The target was a type II toxin-antitoxin system HicA family toxin from Methanosarcinaceae.

Target sequence: MRYKCREIEHALKKKGFVEIRSHNHKKFYFQNRSGRFPIKTITSHSNPEYSGILLSQLIHQLHLSPEQFHDLIQCPLSKEKLEEIYVSKFSK

Starting antibody Fv, with heavy (HC) and light (LC) chains each numbered sequentially: VH: EVQLVESGGGLVQPGGSLRLSCAASEITLMFHEMRWVRQAPGKGLEWVSDINALGYTEYADSVKGRFSISRDNSKNTMYLQMSDLRAEDTAVYYCAREAEESLFAFGVWGQGTTVTVSS VL: DIQMTQSPASLSASVGDRVTISCQASQDRINNLNWYQHKPGRAPKLLIFDASKLHTGVPSRFSGSGSGTHFTLTISSLQPEDIATYYCLQDNMFPATFGGGTKVEIK

All structures and effects were computed predictions, and none was measured in a laboratory.

## Design 1

The HC p.Tyr56Glu variant was predicted to bind less strongly than the starting design, which remained the running best. In CDR-H2, the tyrosine had packed against target His25, Ile42, Thr43, Ser44, Asn47 and Tyr50, hydrogen bonding to Asn47 and Tyr50. The variant could not be placed reliably, suggesting that the starting interface depended on these contacts.

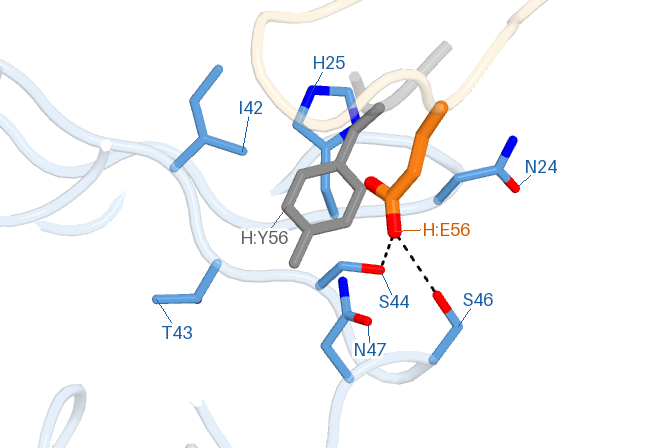
HC p.Tyr56Glu is shown with the old side chain in gray, the new one in orange, and target residues including His25, Ile42 and Asn47 in blue. Only one of the repeated predictions is pictured each time, with dashes for its possible hydrogen bonds; the description keeps to bonds found in a majority of the models.

## Design 2

With LC p.Asp50Glu/p.Phe94His in place, the binder underperformed the running best in predicted affinity. LC Asp50 (CDR-L2) had formed a salt bridge with target Arg36, and LC Phe94 (CDR-L3) had rested against target His23. The new binding mode was uncertain; either the longer acid or the more polar ring may have fitted poorly.

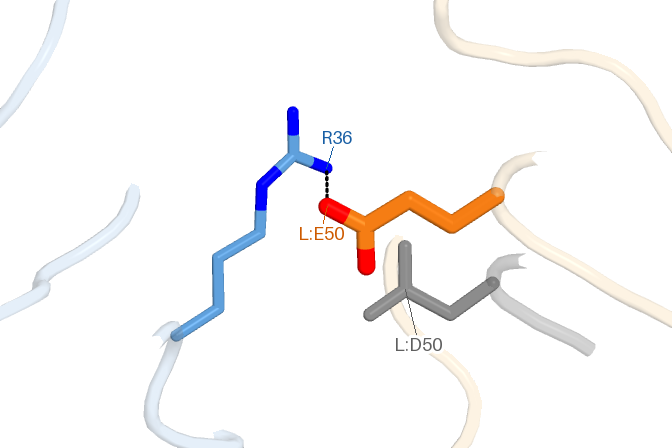
LC p.Asp50Glu is shown beside target Arg36.

## Design 3

Per the model, binding after HC p.Leu54Arg moved downward from the running best. This CDR-H2 leucine had contacted target Leu54, Gln57 and Leu58. No dependable complex emerged, plausibly because a long, charged side chain suited this largely nonpolar patch poorly.

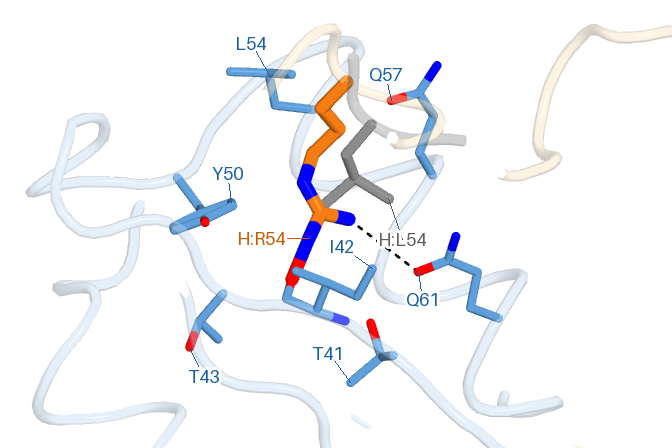
HC p.Leu54Arg is shown with target Ile42, Tyr50, Leu54 and Gln57.

## Design 4

The next edits were HC p.Leu54Tyr/LC p.Asn32Lys. Relative to the running best, computed affinity was lowered. They replaced the leucine lying against target Leu54, Gln57 and Leu58, and a CDR-L1 asparagine that only grazed target Arg36. The new contacts were unresolved, and this design alone could not separate the edits.

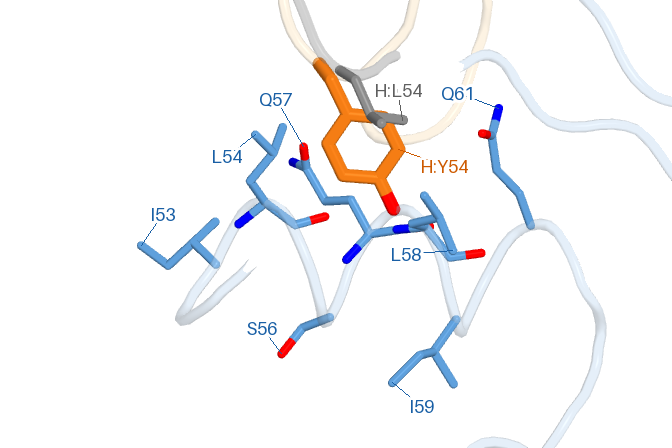
HC p.Leu54Tyr is overlaid on the earlier design's pose, near target Leu54, Gln57 and Leu58.

## Design 5

The LC p.Asn32Lys variant's modelled binding fell short of the running best. Its placement was uncertain, but a lysine where asparagine had grazed target Arg36 could have brought like charges together. Because this edit was unfavorable alone, the effect of HC Tyr54 in Design 4 remained unknown.

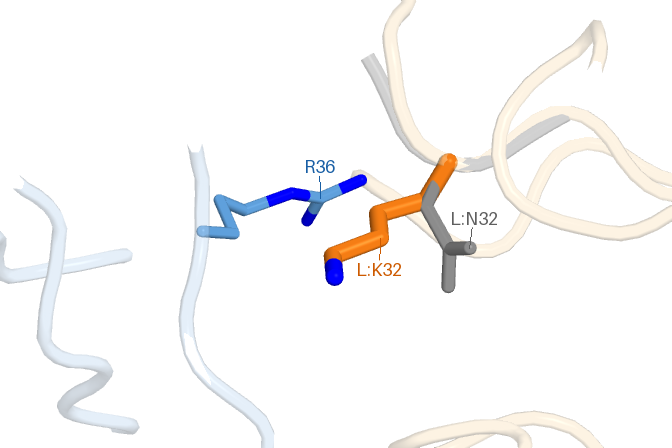
LC p.Asn32Lys is overlaid on the earlier design's pose, beside target Arg36.

## Design 6

Variant LC p.Asn32Phe showed a predicted gain in affinity and became the running best. Where asparagine had scarcely reached target Arg36, phenylalanine packed against Ile20, Tyr29 and Arg36. Unlike lysine, an uncharged ring can cover nonpolar surface and lie favorably against arginine, which probably explained the gain. LC Asp50 also gained packing on target Arg36, while HC Leu54 and Tyr56 lost packing on target Leu58 and Tyr50, respectively.

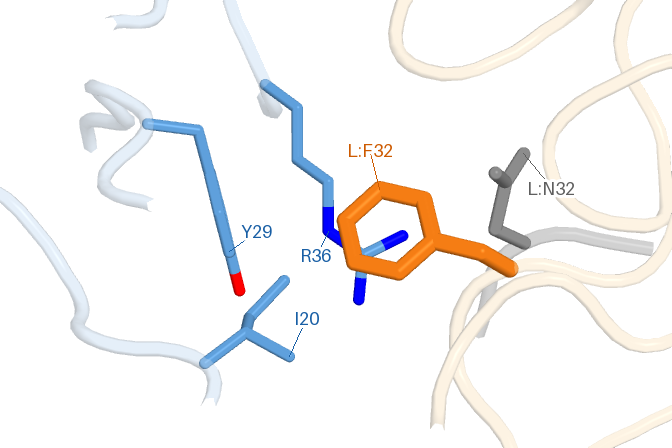
LC p.Asn32Phe is shown with target Ile20, Tyr29 and Arg36.

## Design 7

The LC p.Phe94Tyr variant was expected to bind far less strongly than the running best. Phenylalanine had lain against target loop residues Ser22 and His23. No reliable pose was found, suggesting that the added hydroxyl lacked room or a hydrogen-bonding partner.

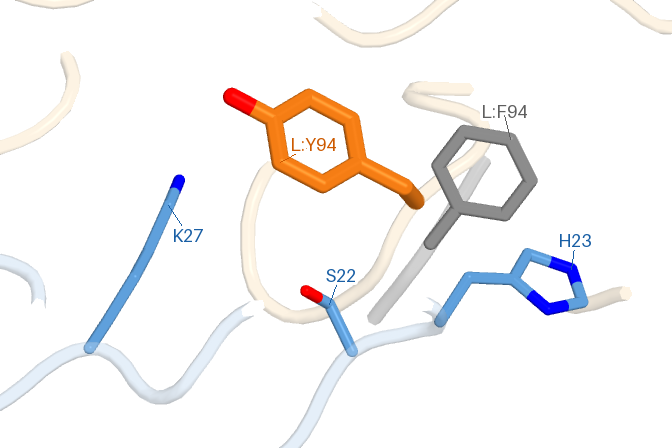
LC p.Phe94Tyr is shown with target Ser22, His23 and Lys27.

## Design 8

With HC p.Glu58Tyr/LC p.Asn92Val in place, predicted binding fell far below the running best. HC Glu58 (CDR-H2) had hydrogen bonded to target Ser22 and the backbone of His23 and Asn24, whereas LC Asn92 (CDR-L3) had only brushed target Ile20. Losing the glutamate's bonds was a plausible cause, but the pose was uncertain and neither edit was isolated.

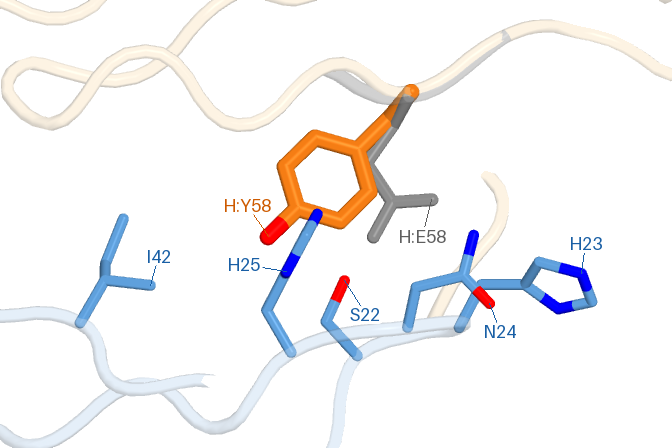
HC p.Glu58Tyr is overlaid on the earlier design's pose, near target Ser22, His23, Asn24 and His25.

## Design 9

Modelled binding after HC p.Phe31Thr/p.Glu58Arg moved sharply downward from the running best. The edits removed a CDR-H1 ring from target Gln57 and His60, and reversed the charge facing the target's Ser22–His25 loop. Either could have mattered, and the variant had no well-defined placement.

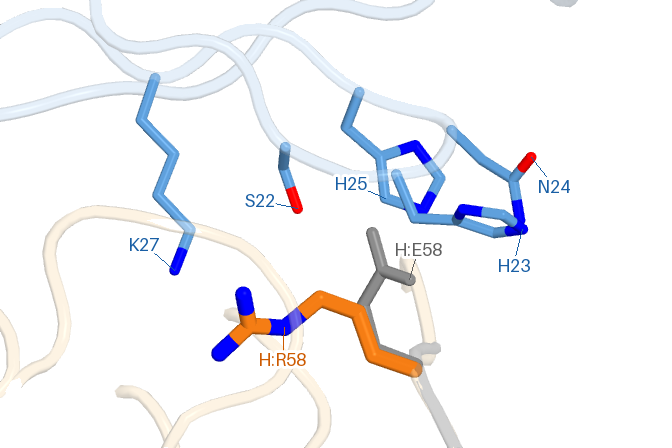
HC p.Glu58Arg is overlaid on the earlier design's pose, near target Ser22, His23, His25 and Lys27.

## Design 10

This design carried HC p.Tyr56Leu/LC p.Asn31Ser/LC p.Asp50Asn. Relative to the running best, predicted affinity was greatly lowered. HC Tyr56 had packed near target Ile42 and hydrogen bonded to Asn47 and Tyr50. Target Arg36 had been held by a backbone hydrogen bond from LC Asn31 and a salt bridge from LC Asp50, which neutral asparagine could not replace. The new pose was unresolved, as was each edit's share.

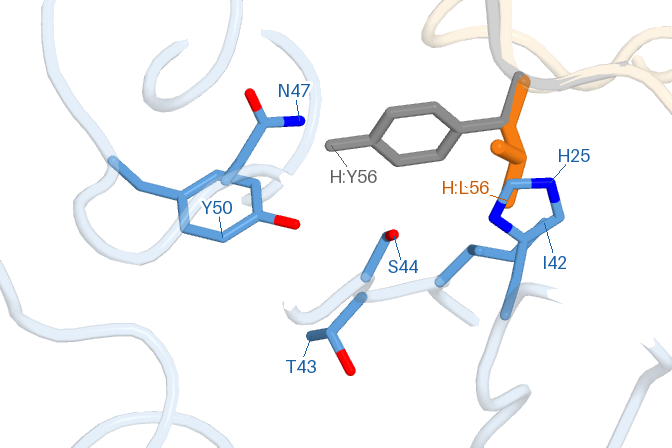
HC p.Tyr56Leu is overlaid on the earlier design's pose, near target His25, Ile42, Asn47 and Tyr50.

## Design 11

The HC p.Ala53Thr/HC p.Glu101Phe/LC p.His55Glu variant outperformed the running best in computed binding, and all three edits were carried forward. In CDR-H3, Glu101 had only skimmed target Pro38, whereas phenylalanine packed against target His63 and Phe90. HC residue 53 stayed in marginal contact, and LC residue 55 had no persistent contact before or after. The new aromatic packing may have helped, although it was not tested alone.

Elsewhere, the HC Met30 backbone gained a hydrogen bond to target Gln57, and HC Leu54 shifted from target Gln57 to Thr43. HC Tyr56 and Glu58 lost hydrogen bonds to target Asn47 and His23, respectively.

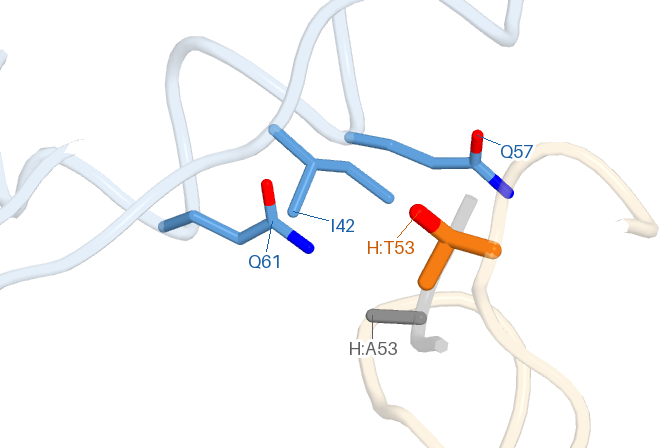
HC p.Ala53Thr is shown with target Ile42, Gln57 and Gln61.

## Design 12

Variant HC p.Tyr56Trp/p.Phe101Asn/p.Phe104Ala showed a large predicted loss in affinity against the running best. HC Tyr56 had hydrogen bonded to target Ser44 and Ser46. HC Phe101 had covered target His63 and Phe90, and HC Phe104 target Lys27, Tyr29 and Lys40. Removing both CDR-H3 rings probably cost packing, but without a dependable structure, harm from the bulkier tryptophan also remained possible.

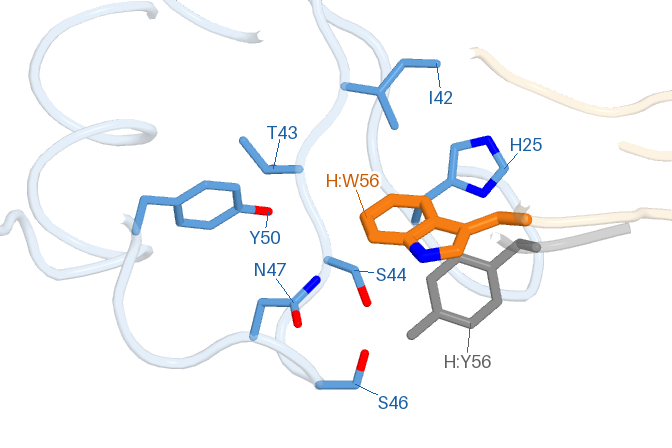
HC p.Tyr56Trp is shown with target His25, Ser44, Ser46 and Tyr50.

## Design 13

The HC p.Leu54Ile/p.Tyr56His/p.Leu103Tyr variant was predicted to bind much less strongly than the running best. HC Leu54 had contacted target Ile42 and Thr43, HC Tyr56 target Asn24, Ser44 and Ser46, and HC Leu103 target Tyr29, Arg36, Pro38 and Lys40. A ring at position 103 might have crowded that site, though the combined edits and uncertain pose left the cause open.

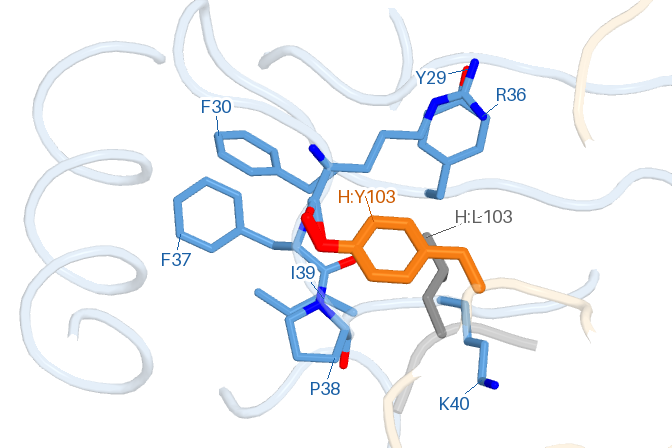
HC p.Leu103Tyr is shown with target Tyr29, Arg36, Pro38 and Lys40.

## Design 14

With LC p.Lys53Arg in place, the binder surpassed the running best in predicted affinity and replaced it. Both residues at this CDR-L2 position hydrogen bonded to the backbone of target Arg36, and HC Leu103 lost its packing on target Lys40. Arginine may have offered better bonding geometry, but the contacts did not explain the gain.

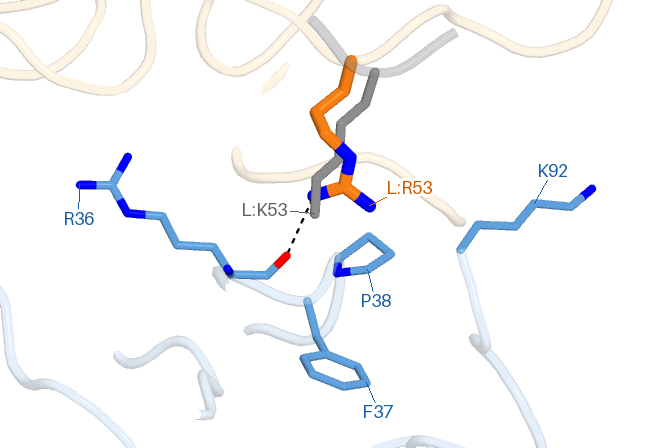
LC p.Lys53Arg is shown with target Arg36, Phe37 and Pro38.

## Design 15

Per the model, binding after HC p.Phe101Trp/HC p.Leu103Phe/LC p.Asn31Gln dropped steeply from the running best. HC Trp101 kept target Phe90 but exchanged His63 for Pro38, and HC Phe103 added packing on target Phe37 and Pro38. LC Gln31, however, lost the asparagine's hold on target Arg36. Hydrogen bonds from HC Tyr56 to target Ser44 and Ser46, and from HC Glu100 to target His60, also disappeared. Together, the larger side chains may have displaced these polar contacts.

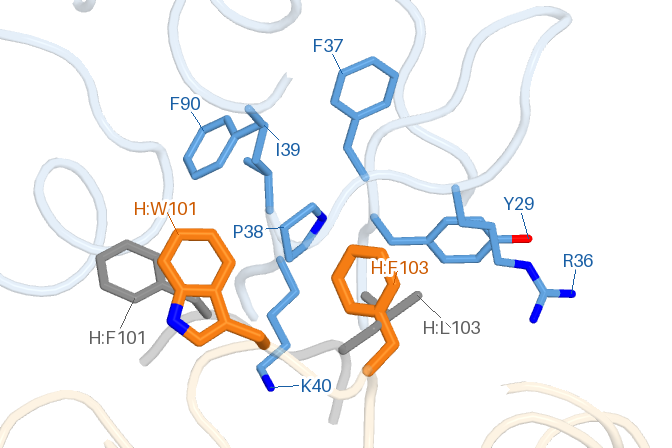
HC p.Phe101Trp/p.Leu103Phe is shown with target Tyr29, Arg36, Pro38 and Phe90.

## Design 16

The edits here were HC p.Tyr56Asp/p.Phe101Glu/p.Phe104Trp. Computed affinity was about unchanged, and the running best was retained. HC Asp56 only brushed target Asn24, His25, Ser44 and Ser46, without the tyrosine's hydrogen bonds. HC Glu101 packed against target Pro38 and Phe90, and HC Trp104 added target Phe28 to the phenylalanine's contacts. HC Glu98 packing and an HC Ala99 backbone bond to target Lys40 were lost. Gains and losses may have cancelled.

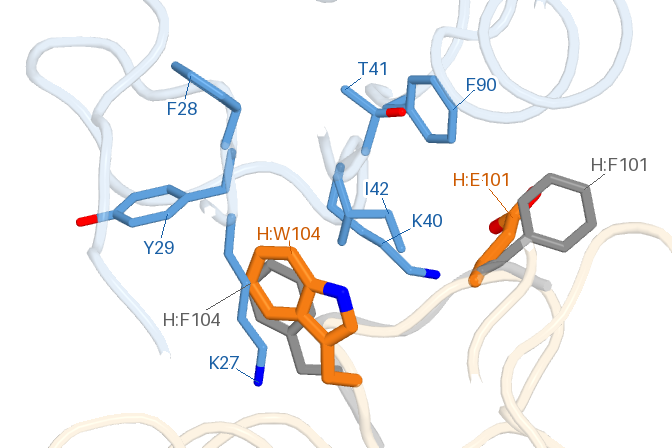
HC p.Phe101Glu/p.Phe104Trp is shown with target Lys27, Phe28, Tyr29, Lys40 and Phe90.

## Design 17

The HC p.Tyr56Asp/LC p.Met93Gln variant's predicted binding exceeded the running best, and both edits were kept. Aspartate again traded the tyrosine's packing and hydrogen bonds for glancing contact, while LC residue 93 (CDR-L3) had no lasting contact in either form. HC Leu54 regained packing on target Leu54. The short aspartate may have let CDR-H2 settle in an interface better supported than in Design 1, but the contacts did not clearly explain the gain, and neither edit was isolated.

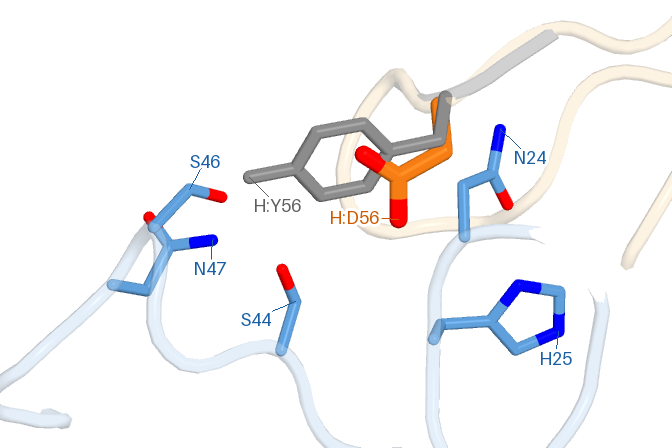
HC p.Tyr56Asp is shown with target Asn24, His25, Ser44 and Ser46.

## Overall best design

Design 17 was the overall best, with a confidently modelled interface and far better predicted binding than the start. It carried HC p.Ala53Thr/p.Tyr56Asp/p.Glu101Phe and LC p.Asn32Phe/p.Lys53Arg/p.His55Glu/p.Met93Gln.

Final sequence: VH: EVQLVESGGGLVQPGGSLRLSCAASEITLMFHEMRWVRQAPGKGLEWVSDINTLGDTEYADSVKGRFSISRDNSKNTMYLQMSDLRAEDTAVYYCAREAEFSLFAFGVWGQGTTVTVSS VL: DIQMTQSPASLSASVGDRVTISCQASQDRINFLNWYQHKPGRAPKLLIFDASRLETGVPSRFSGSGSGTHFTLTISSLQPEDIATYYCLQDNQFPATFGGGTKVEIK

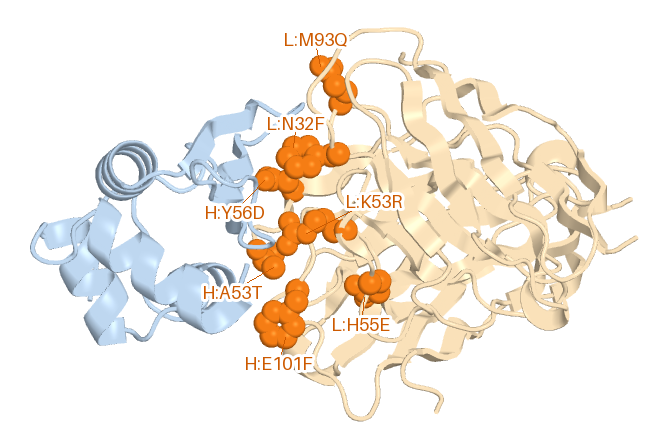
The final complex is shown with the target in pale blue, the binder in pale orange, and side chains differing from the start as orange spheres.

## What the predictions favored

The predictions favored surrounding target Arg36 with a ring at LC Phe32, an acid at LC Asp50, and hydrogen bonds from LC Asn31 and Arg53. Of these, Phe32 and Arg53 were each supported by a single-edit gain. In CDR-H3, the favored arrangement placed nonpolar Leu103 and aromatic Phe104 against target Tyr29, and Phe101 against target His63 and Phe90, while the HC Ala99 and Ser102 backbones held target Lys40. Nonpolar side chains also suited HC Phe31 at target Gln57 and His60, HC Leu54 at target Ile42 and Leu54, and LC Phe94 at target His23.

The predictions disfavored positive charge at LC 32 or HC 54, and tyrosine at LC 94. Rings at HC 103 and replacements of HC Glu58, LC Asn31 or LC Asp50 also fared poorly, though only tested alongside other edits. HC 56 appeared to depend on context: glutamate was unfavorable at the start, whereas aspartate was accommodated once aromatic packing had been added elsewhere.